Q: The target is an RNA polymerase sigma-70 region 2 domain-containing protein from a Chloroflexota bacterium.

Target sequence: MDEHERGLIERARSDPEAFGLLYDRHVAGIYRFVYARVGNAPAAEDVTAEVFINALRAIDRYRDLGRPFSC

Starting nanobody, numbered sequentially like the target: QVQLQESGGGLVQAGGSLRLSCAASGITSKIFFMAWYRQTPGKQRERIAIIIGAHVIIYVDSVKGRFTISRDDAKNTMYLQMNSLIPEDTAVYYCNLMANEDGPFREFWGRGTQVTVSS

Predicted structure:
């Protein structure tokens, strides 16, 4: 995880714009991963959204040097 | 004390429209997402529309093209415009938001408003 992403994750705790930037940065990679498993675009979009929503719900448990935001 | 109050539910004929409102009071910090969920008896609550951050809007496939989520930040109010309603849209609709209340993220839910679509 690079220092820019680490800084963005830290900002996302208090800044909705930073969270939106994390979404923009990761959505394509997560979507490709999900699409490979579900095989249709509407389902892949919905599951991708759930990944990001659940990540925000868990952000207070995120520890520095921890997992990439995308997981 | 953050409180969410839904309004605009009711009985409507198939093909009709309703506009739901969710008024948030007591918000002292930034809102990170705002969403509408719905629940039919015997089923799990389903997210149908969400605004993430300032610009990302996502709908579940069953409502795309029929429902529109929007927000008015000056009023701390979210809306769900529901058009071309069908009986399968009958449910209790809940608003949901997440905000940073001076530290940890906190998630808030409204009490729900009934929408009934008659055939």
């Amino acid at each position: 995880m690079d220092e820019h992403e680490r800084g963005l994750i830290e900002r996302a705790r208090s800044d909705p714009e930073a969270f939106g930037l994390l979404y923009d940065r990761h959505v394509a990679g997560i979507y490709r991963f999900v699409y490979a498993r579900v095989g249709n675009a509407p389902a892949a979009e919905d599951v991708t959204a759930e990944v990001f929503i659940n990540a925000l719900r868990a952000i207070d448990r995120y520890r520095d040097l921890g997992r990439p935001f995308s997981c | 004390q953050v409180q969410l109050q839904e309004s605009g539910g009711g009985l409507v004929q198939a093909g009709g429209s309703l506009r739901l409102s969710c008024a948030a009071s007591g918000i002292t910090s930034k809102i990170f997402f705002m969403a509408w969920y719905r629940q039919t008896p015997g089923k799990q609550r389903e997210r149908i529309a969400i605004i993430i951050g300032a610009h990302v809007i996502i709908y579940v496939d069953s409502v795309k093209g029929r429902f529109t989520i929007s927000r008015d930040d000056a009023k701390n109010t979210m809306y769900l415009q529901m058009n071309s309603l069908i009986p399968e849209d009958t449910a209790v609709y809940y608003c949901n938001l997440m905000a940073n209340e001076d530290g940890p993220f906190r998630e808030f839910w409204g009490r729900g408003t009934q929408v009934t679509v008659s055939s």

A: All structures and binding effects here are predictions, and none of these binders has been made or tested.

Q: What do F32W and F33L do in the nanobody's CDR1?

A: Predicted binding is about the same. Trp32 keeps the old contacts with target Arg13 through Pro16 and Leu56, and also reaches Ala12 and Phe19. Leu33 meets target Ile53 and Leu56, as phenylalanine did. Binder Phe105 loses target Arg13, and the starting design remains the reference.

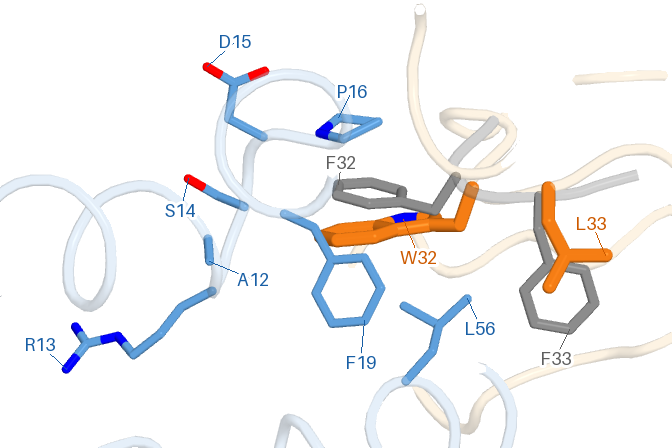
F32W and F33L near target Pro16, Phe19 and Leu56, with old side chains gray, new ones orange and target residues blue. Throughout, dashed lines are the polar contacts of just the one model drawn; only those that persist from model to model count as bonds in the text.

Q: What about F33A with G53Y in CDR2?

A: The pair leaves predicted binding essentially unchanged. Ala33 gives up target Ile53 and only grazes Leu56, while Tyr53 lies against target Pro16 and Glu17. Binder Arg47 also loses its salt bridge to target Asp46. Gains may offset losses, and neither edit is kept.

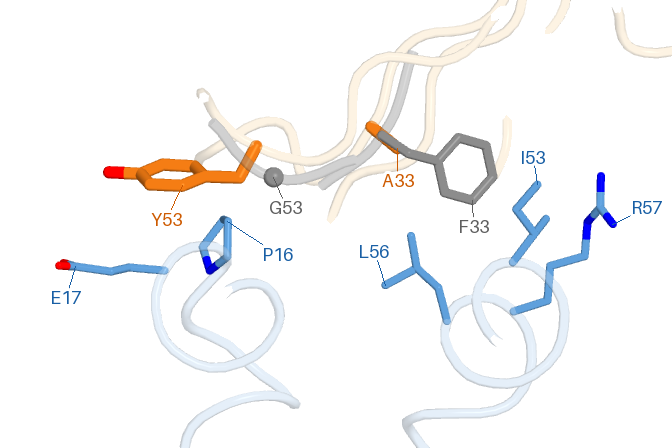
F33A and G53Y with target Pro16, Glu17, Ile53 and Leu56.

Q: And V56S in CDR2 with F105L in CDR3?

A: Predicted binding holds level, so the reference stands. Ser56 still touches target Tyr23. Leu105 retains target Arg13, Leu56 and the backbone hydrogen bond to Asp60, but loses Ile59. An aromatic ring seems dispensable at binder position 105.

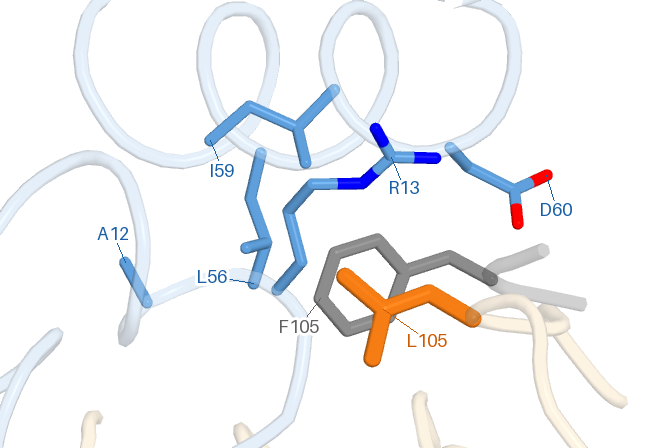
F105L among target Arg13, Leu56, Ile59 and Asp60.

Q: How do F33I, I50W and F105I fare together?

A: Predicted binding is weaker, and the complex cannot be placed reliably. All three original side chains touched the target's hydrophobic stretch of Ile53, Leu56 and Ile59. Tryptophan might crowd Ile53, but no single edit can be blamed.

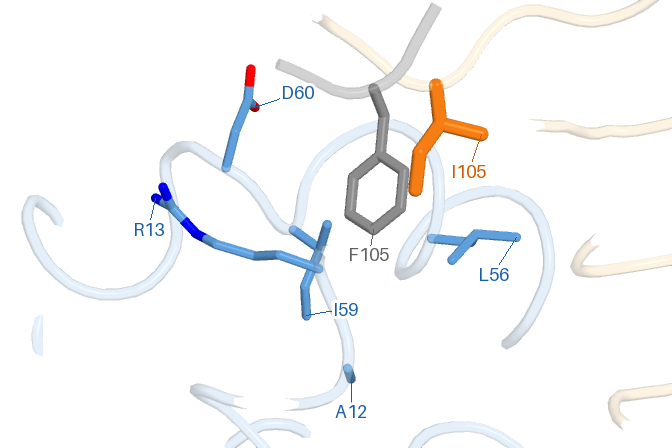
F105I beside target Arg13, Leu56 and Ile59.

Q: What happens with I52T, P104L and F105I?

A: This variant has weaker predicted binding and an uncertain orientation. In the reference, binder Ile52 rests on target Phe19, Pro104 brushes target Asp60, and Phe105 covers target Leu56 and Ile59. Both the CDR2 and CDR3 contacts could be disturbed.

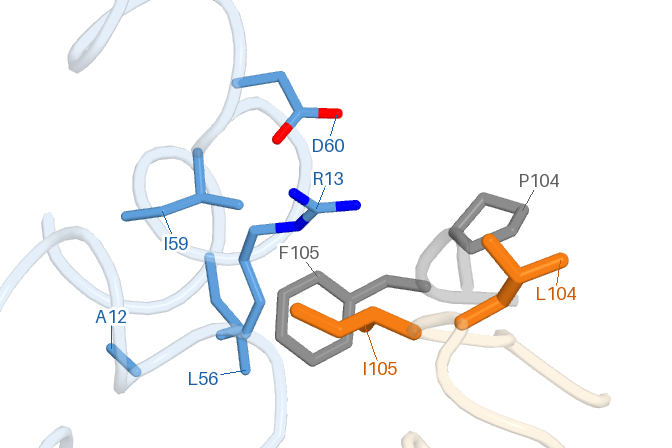
F105I and P104L near target Leu56, Ile59 and Asp60.

Q: What about F32H, V56T and I58Y?

A: They weaken predicted binding, leaving no dependable model of the contacts. Binder Phe32 lay across the target's Arg13 to Pro16 stretch, while Val56 and Ile58 met target Tyr23. Each replacement is more polar, which may suit those close contacts poorly.

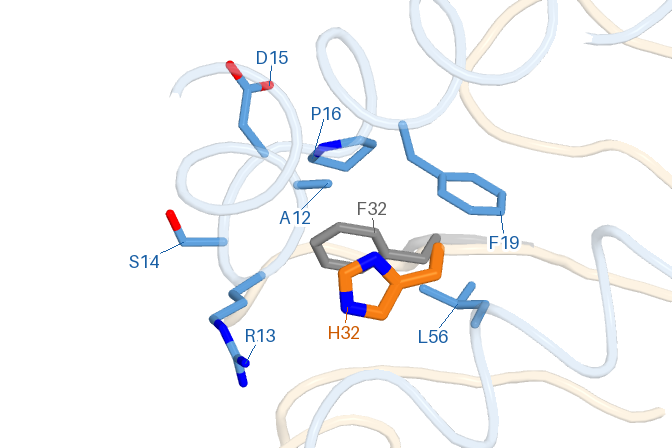
F32H laid onto the reference pose, near target Arg13, Pro16 and Leu56.

Q: And F105S with E107L in CDR3?

A: Weaker binding is predicted, with the arrangement in doubt. Serine removes most of the side chain that covered target Leu56 and Ile59, and leucine cannot replace glutamate's salt bridge to target Arg57. Either loss could matter.

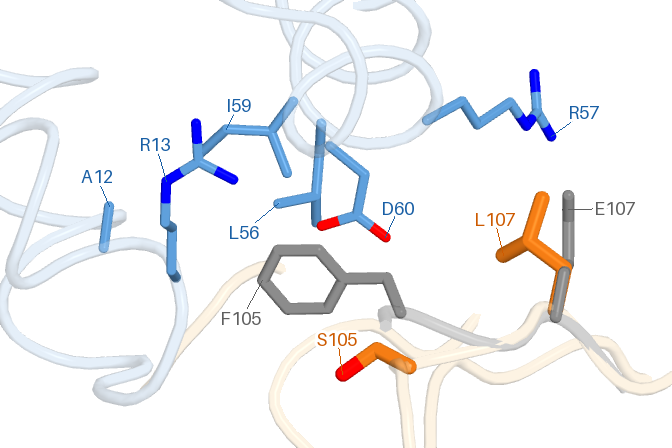
F105S and E107L laid onto the reference pose, near target Leu56, Arg57 and Ile59.

Q: What do P104T and F105P do?

A: Predicted binding hardly moves. Thr104 reaches target Arg63. Pro105 keeps target Leu56 and Ile59 but loses Arg13 and the backbone hydrogen bond to Asp60. Elsewhere, binder Lys30 gains a salt bridge to target Glu17. The contacts are reshuffled, and the reference stays.

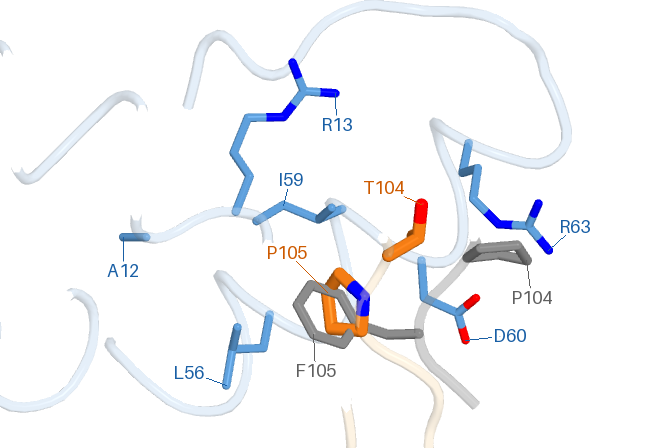
F105P and P104T with target Leu56, Ile59, Asp60 and Arg63.

Q: What does I52T do alone?

A: It makes predicted binding weaker and the pose unreliable. Threonine is smaller and more polar than the isoleucine that met target Phe19, suggesting that this site needs hydrophobic bulk. This edit could be enough to explain the earlier result with P104L and F105I.

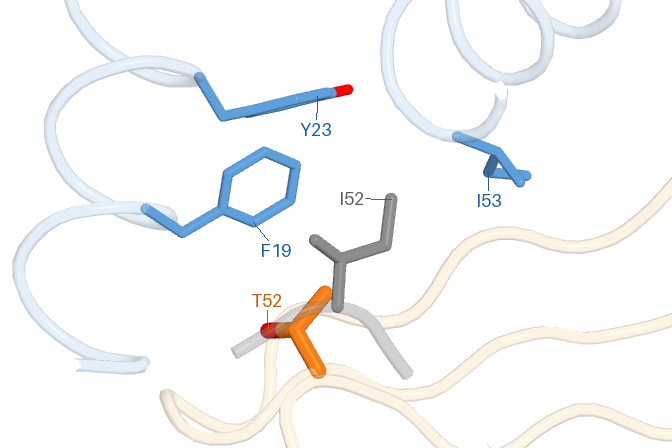
I52T laid onto the reference pose, near target Phe19, Tyr23 and Ile53.

Q: And G53A alone?

A: Predicted binding is stronger. Glycine only skimmed target Pro16, whereas alanine's methyl group sits against it. The methyl may fill a small gap or steady CDR2. This variant becomes the reference.

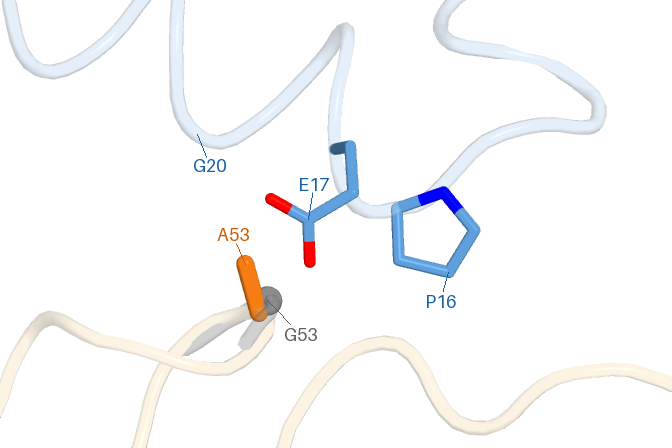
G53A beside target Pro16, Glu17 and Gly20.

Q: With Ala53 in place, what about I52V and P104L?

A: The result is weaker predicted binding. Val52 still reaches target Phe19, Leu104 loses proline's faint touch on target Asp60, and binder Arg47 loses its salt bridge to target Asp46. Valine may be too small, though the two edits are not separated.

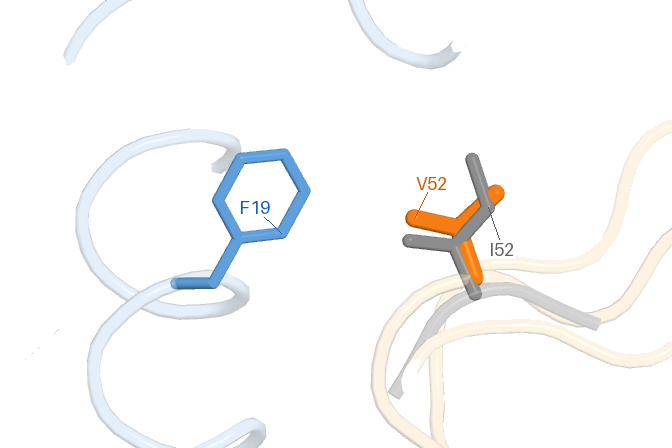
I52V next to target Phe19.

Q: How about I31R in CDR1 with V56I?

A: Predicted binding is far weaker, and no trustworthy pose emerges. Binder Ile31 had little contact with target Pro16, and Val56 rested on target Tyr23. A long, charged arginine might disrupt CDR1, but the contacts do not establish a cause.

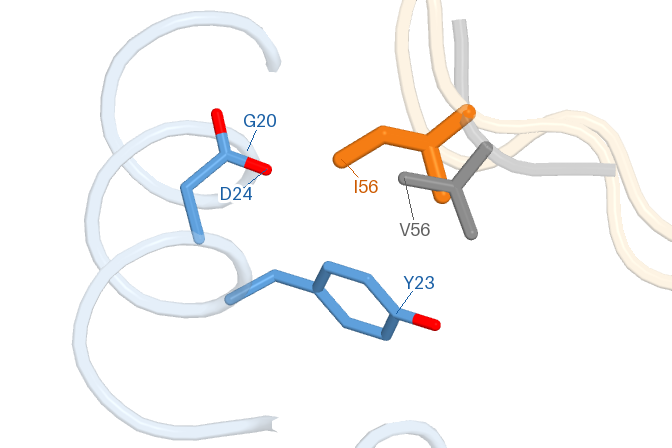
V56I near target Gly20, Tyr23 and Asp24.

Q: What happens with N100K and F105L?

A: Together they give stronger predicted binding and are carried forward. Lys100 lies against target Ser14, replacing asparagine's hydrogen bond to the target's Arg13 backbone. Leu105 only lightly touches the target's Arg13, Leu56, Ile59 and Asp60, where phenylalanine sat closely. These contacts do not explain the gain.

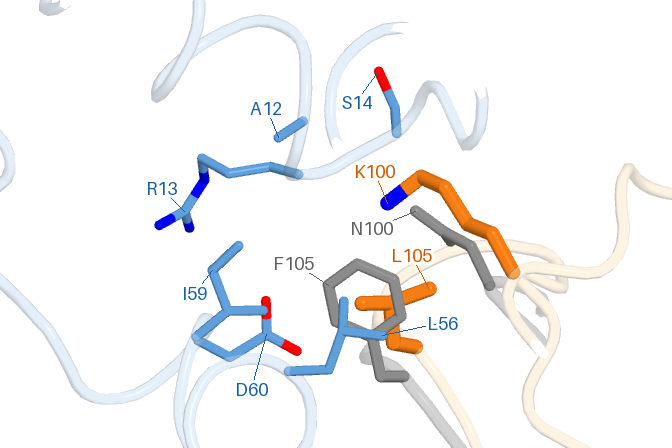
F105L and N100K with target Arg13, Ser14, Leu56 and Asp60.

Q: And V56L with P104H?

A: Predicted binding becomes weaker. Leu56 keeps target Tyr23, and His104 stays as marginal to target Asp60 as proline was. However, binder His55 loses target Gly20 and its hydrogen bond to Asp24, and binder Phe32 loses target Phe19. Neighboring residues may be displaced.

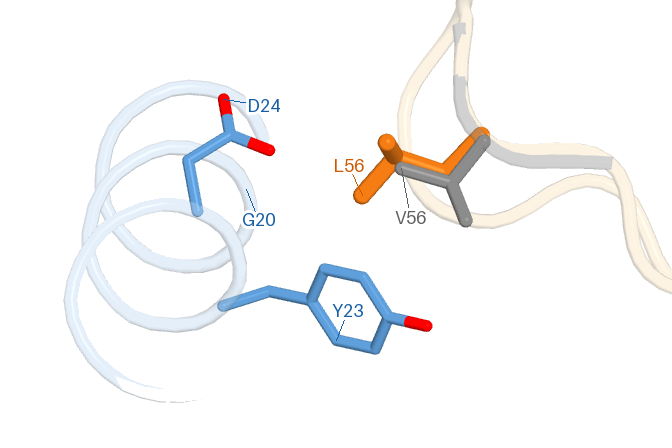
V56L beside target Gly20, Tyr23 and Asp24.

Q: What do I52L and V56I do together?

A: Predicted binding comes out stronger, making this the reference. Leu52 shifts from target Phe19 to Tyr23, which Ile56 also touches, although binder His55 loses its hydrogen bond to target Asp24. Two aliphatic side chains may cover the tyrosine ring well. Since V56I is acceptable here, I31R looks the likelier cause of that earlier drop.

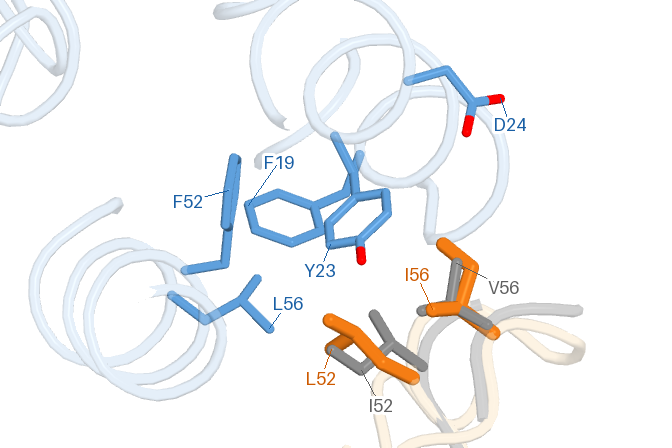
I52L and V56I among target Phe19, Tyr23, Phe52 and Leu56.

Q: What about K30P, H55R and I58H?

A: Stronger binding is predicted, and all three are kept. Pro30 meets target Pro16, as lysine did. Where His55 had no steady contact, Arg55 forms a salt bridge to target Asp24 and a hydrogen bond to the Gly20 backbone. His58 retains target Ala49, adds Glu45 and hydrogen-bonds to Asp46. Polar partners plausibly suit these acidic patches, though the credit is shared.

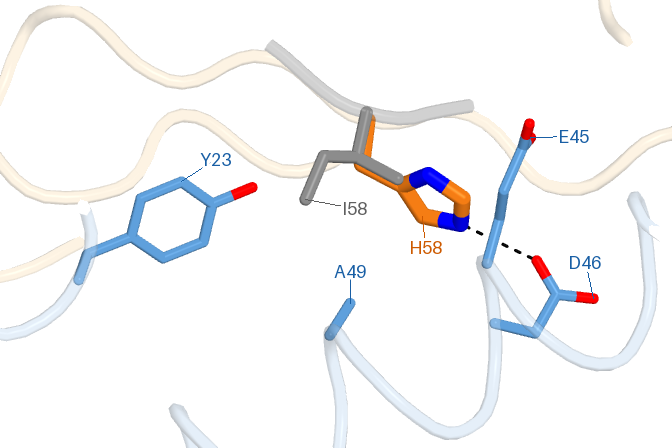
I58H near target Tyr23, Glu45, Asp46 and Ala49.

Q: And F32Y alone?

A: There is no real change in predicted binding. Tyrosine adds hydrogen bonds to the target backbone from Ala12 to Asp15 but loses phenylalanine's contact with target Phe19. The bonds may only repay the cost of removing water from the hydroxyl. Phe32 stays.

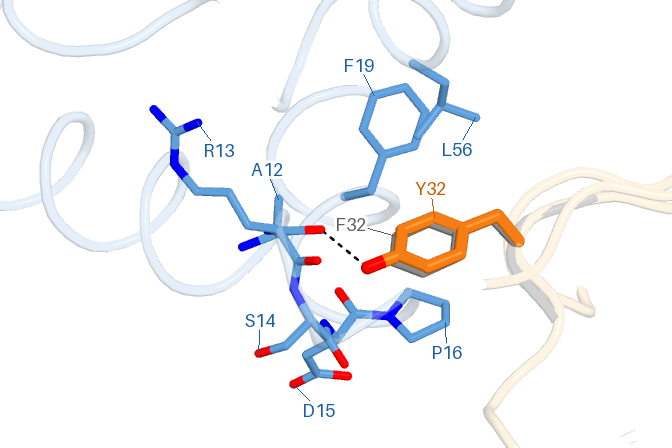
F32Y beside target Ala12 through Pro16, Phe19 and Leu56.

Q: What do S29G and P104R do?

A: They make predicted binding stronger and enter the reference. Binder position 29 has no steady target contact before or after, and Arg104, like proline, just brushes target Asp60. Binder Lys100 gains hydrogen bonds to target Ser14 and the Arg13 backbone. The benefit may be indirect, through loop shape or overall charge.

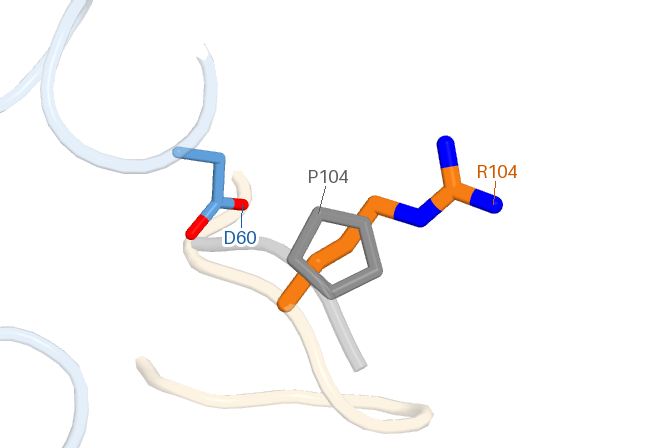
P104R near target Asp60.

Q: How do F33L and L105T fare?

A: Predicted binding stays much the same, so neither is kept. Leu33 holds target Ile53 but loses Leu56, which binder Leu52 picks up. Thr105 trades contact with target Ile59 for hydrogen bonds to Asp60. Binder Lys100 gains a salt bridge to that aspartate but loses its hydrogen bond to target Ser14.

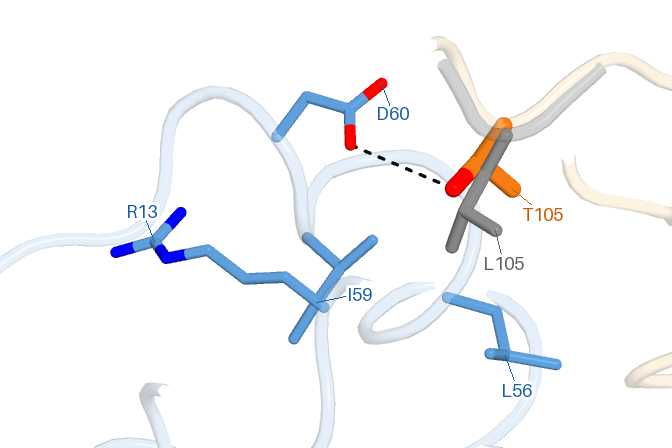
L105T with target Arg13, Leu56, Ile59 and Asp60.

Q: Which design is best overall?

A: It is the reference carrying S29G, K30P, I52L, G53A, H55R, V56I, I58H, N100K, P104R and F105L. Its predicted binding is far stronger than the starting design's, and its interface is modelled with confidence.

Final sequence: QVQLQESGGGLVQAGGSLRLSCAASGITGPIFFMAWYRQTPGKQRERIAIILAARIIHYVDSVKGRFTISRDDAKNTMYLQMNSLIPEDTAVYYCNLMAKEDGRLREFWGRGTQVTVSS

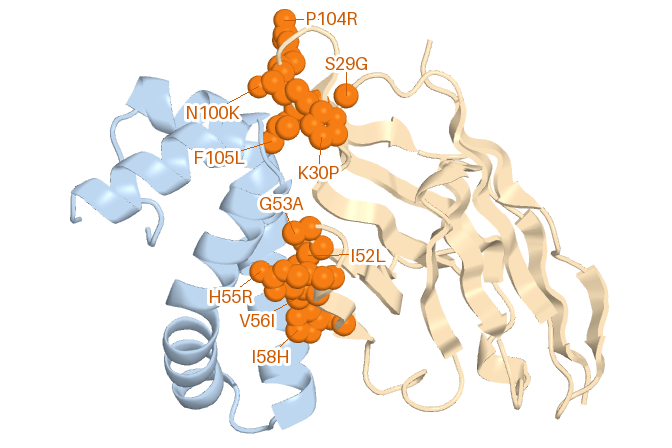
The whole final complex, with the target pale blue, the binder pale orange and side chains that differ from the start as orange spheres.

Q: What does this target want from a binder?

A: The predictions favor a hydrophobic center. Binder Phe32 lies among target Pro16, Phe19 and Leu56, while Phe33, Ile50 and Met98 cover target Ile53 and Leu56 between them. Binder Leu52 and Ile56 meet target Tyr23, and alanine is preferred over glycine at binder position 53. Binder positions 33 and 105 accept varied side chains in some combinations.

Around that center, the predictions favor complementary charges and hydrogen bonds. Binder Arg55 pairs with target Asp24, Arg47 with target Glu50, Lys64 with target Glu45, and Glu107 with target Arg57. Binder Tyr37 also hydrogen-bonds to that arginine, and Lys100 to target Ser14 and the Arg13 backbone. Several of these residues are never varied, so their importance is inferred from contacts.

The clearest thing to avoid is a small polar side chain such as threonine at binder position 52. Arginine at 31, tryptophan at 50 and loss of Glu107 are also suspect, though each appears only alongside other edits. Added contacts or hydrogen bonds, as with tryptophan or tyrosine at 32, do not guarantee stronger predicted binding.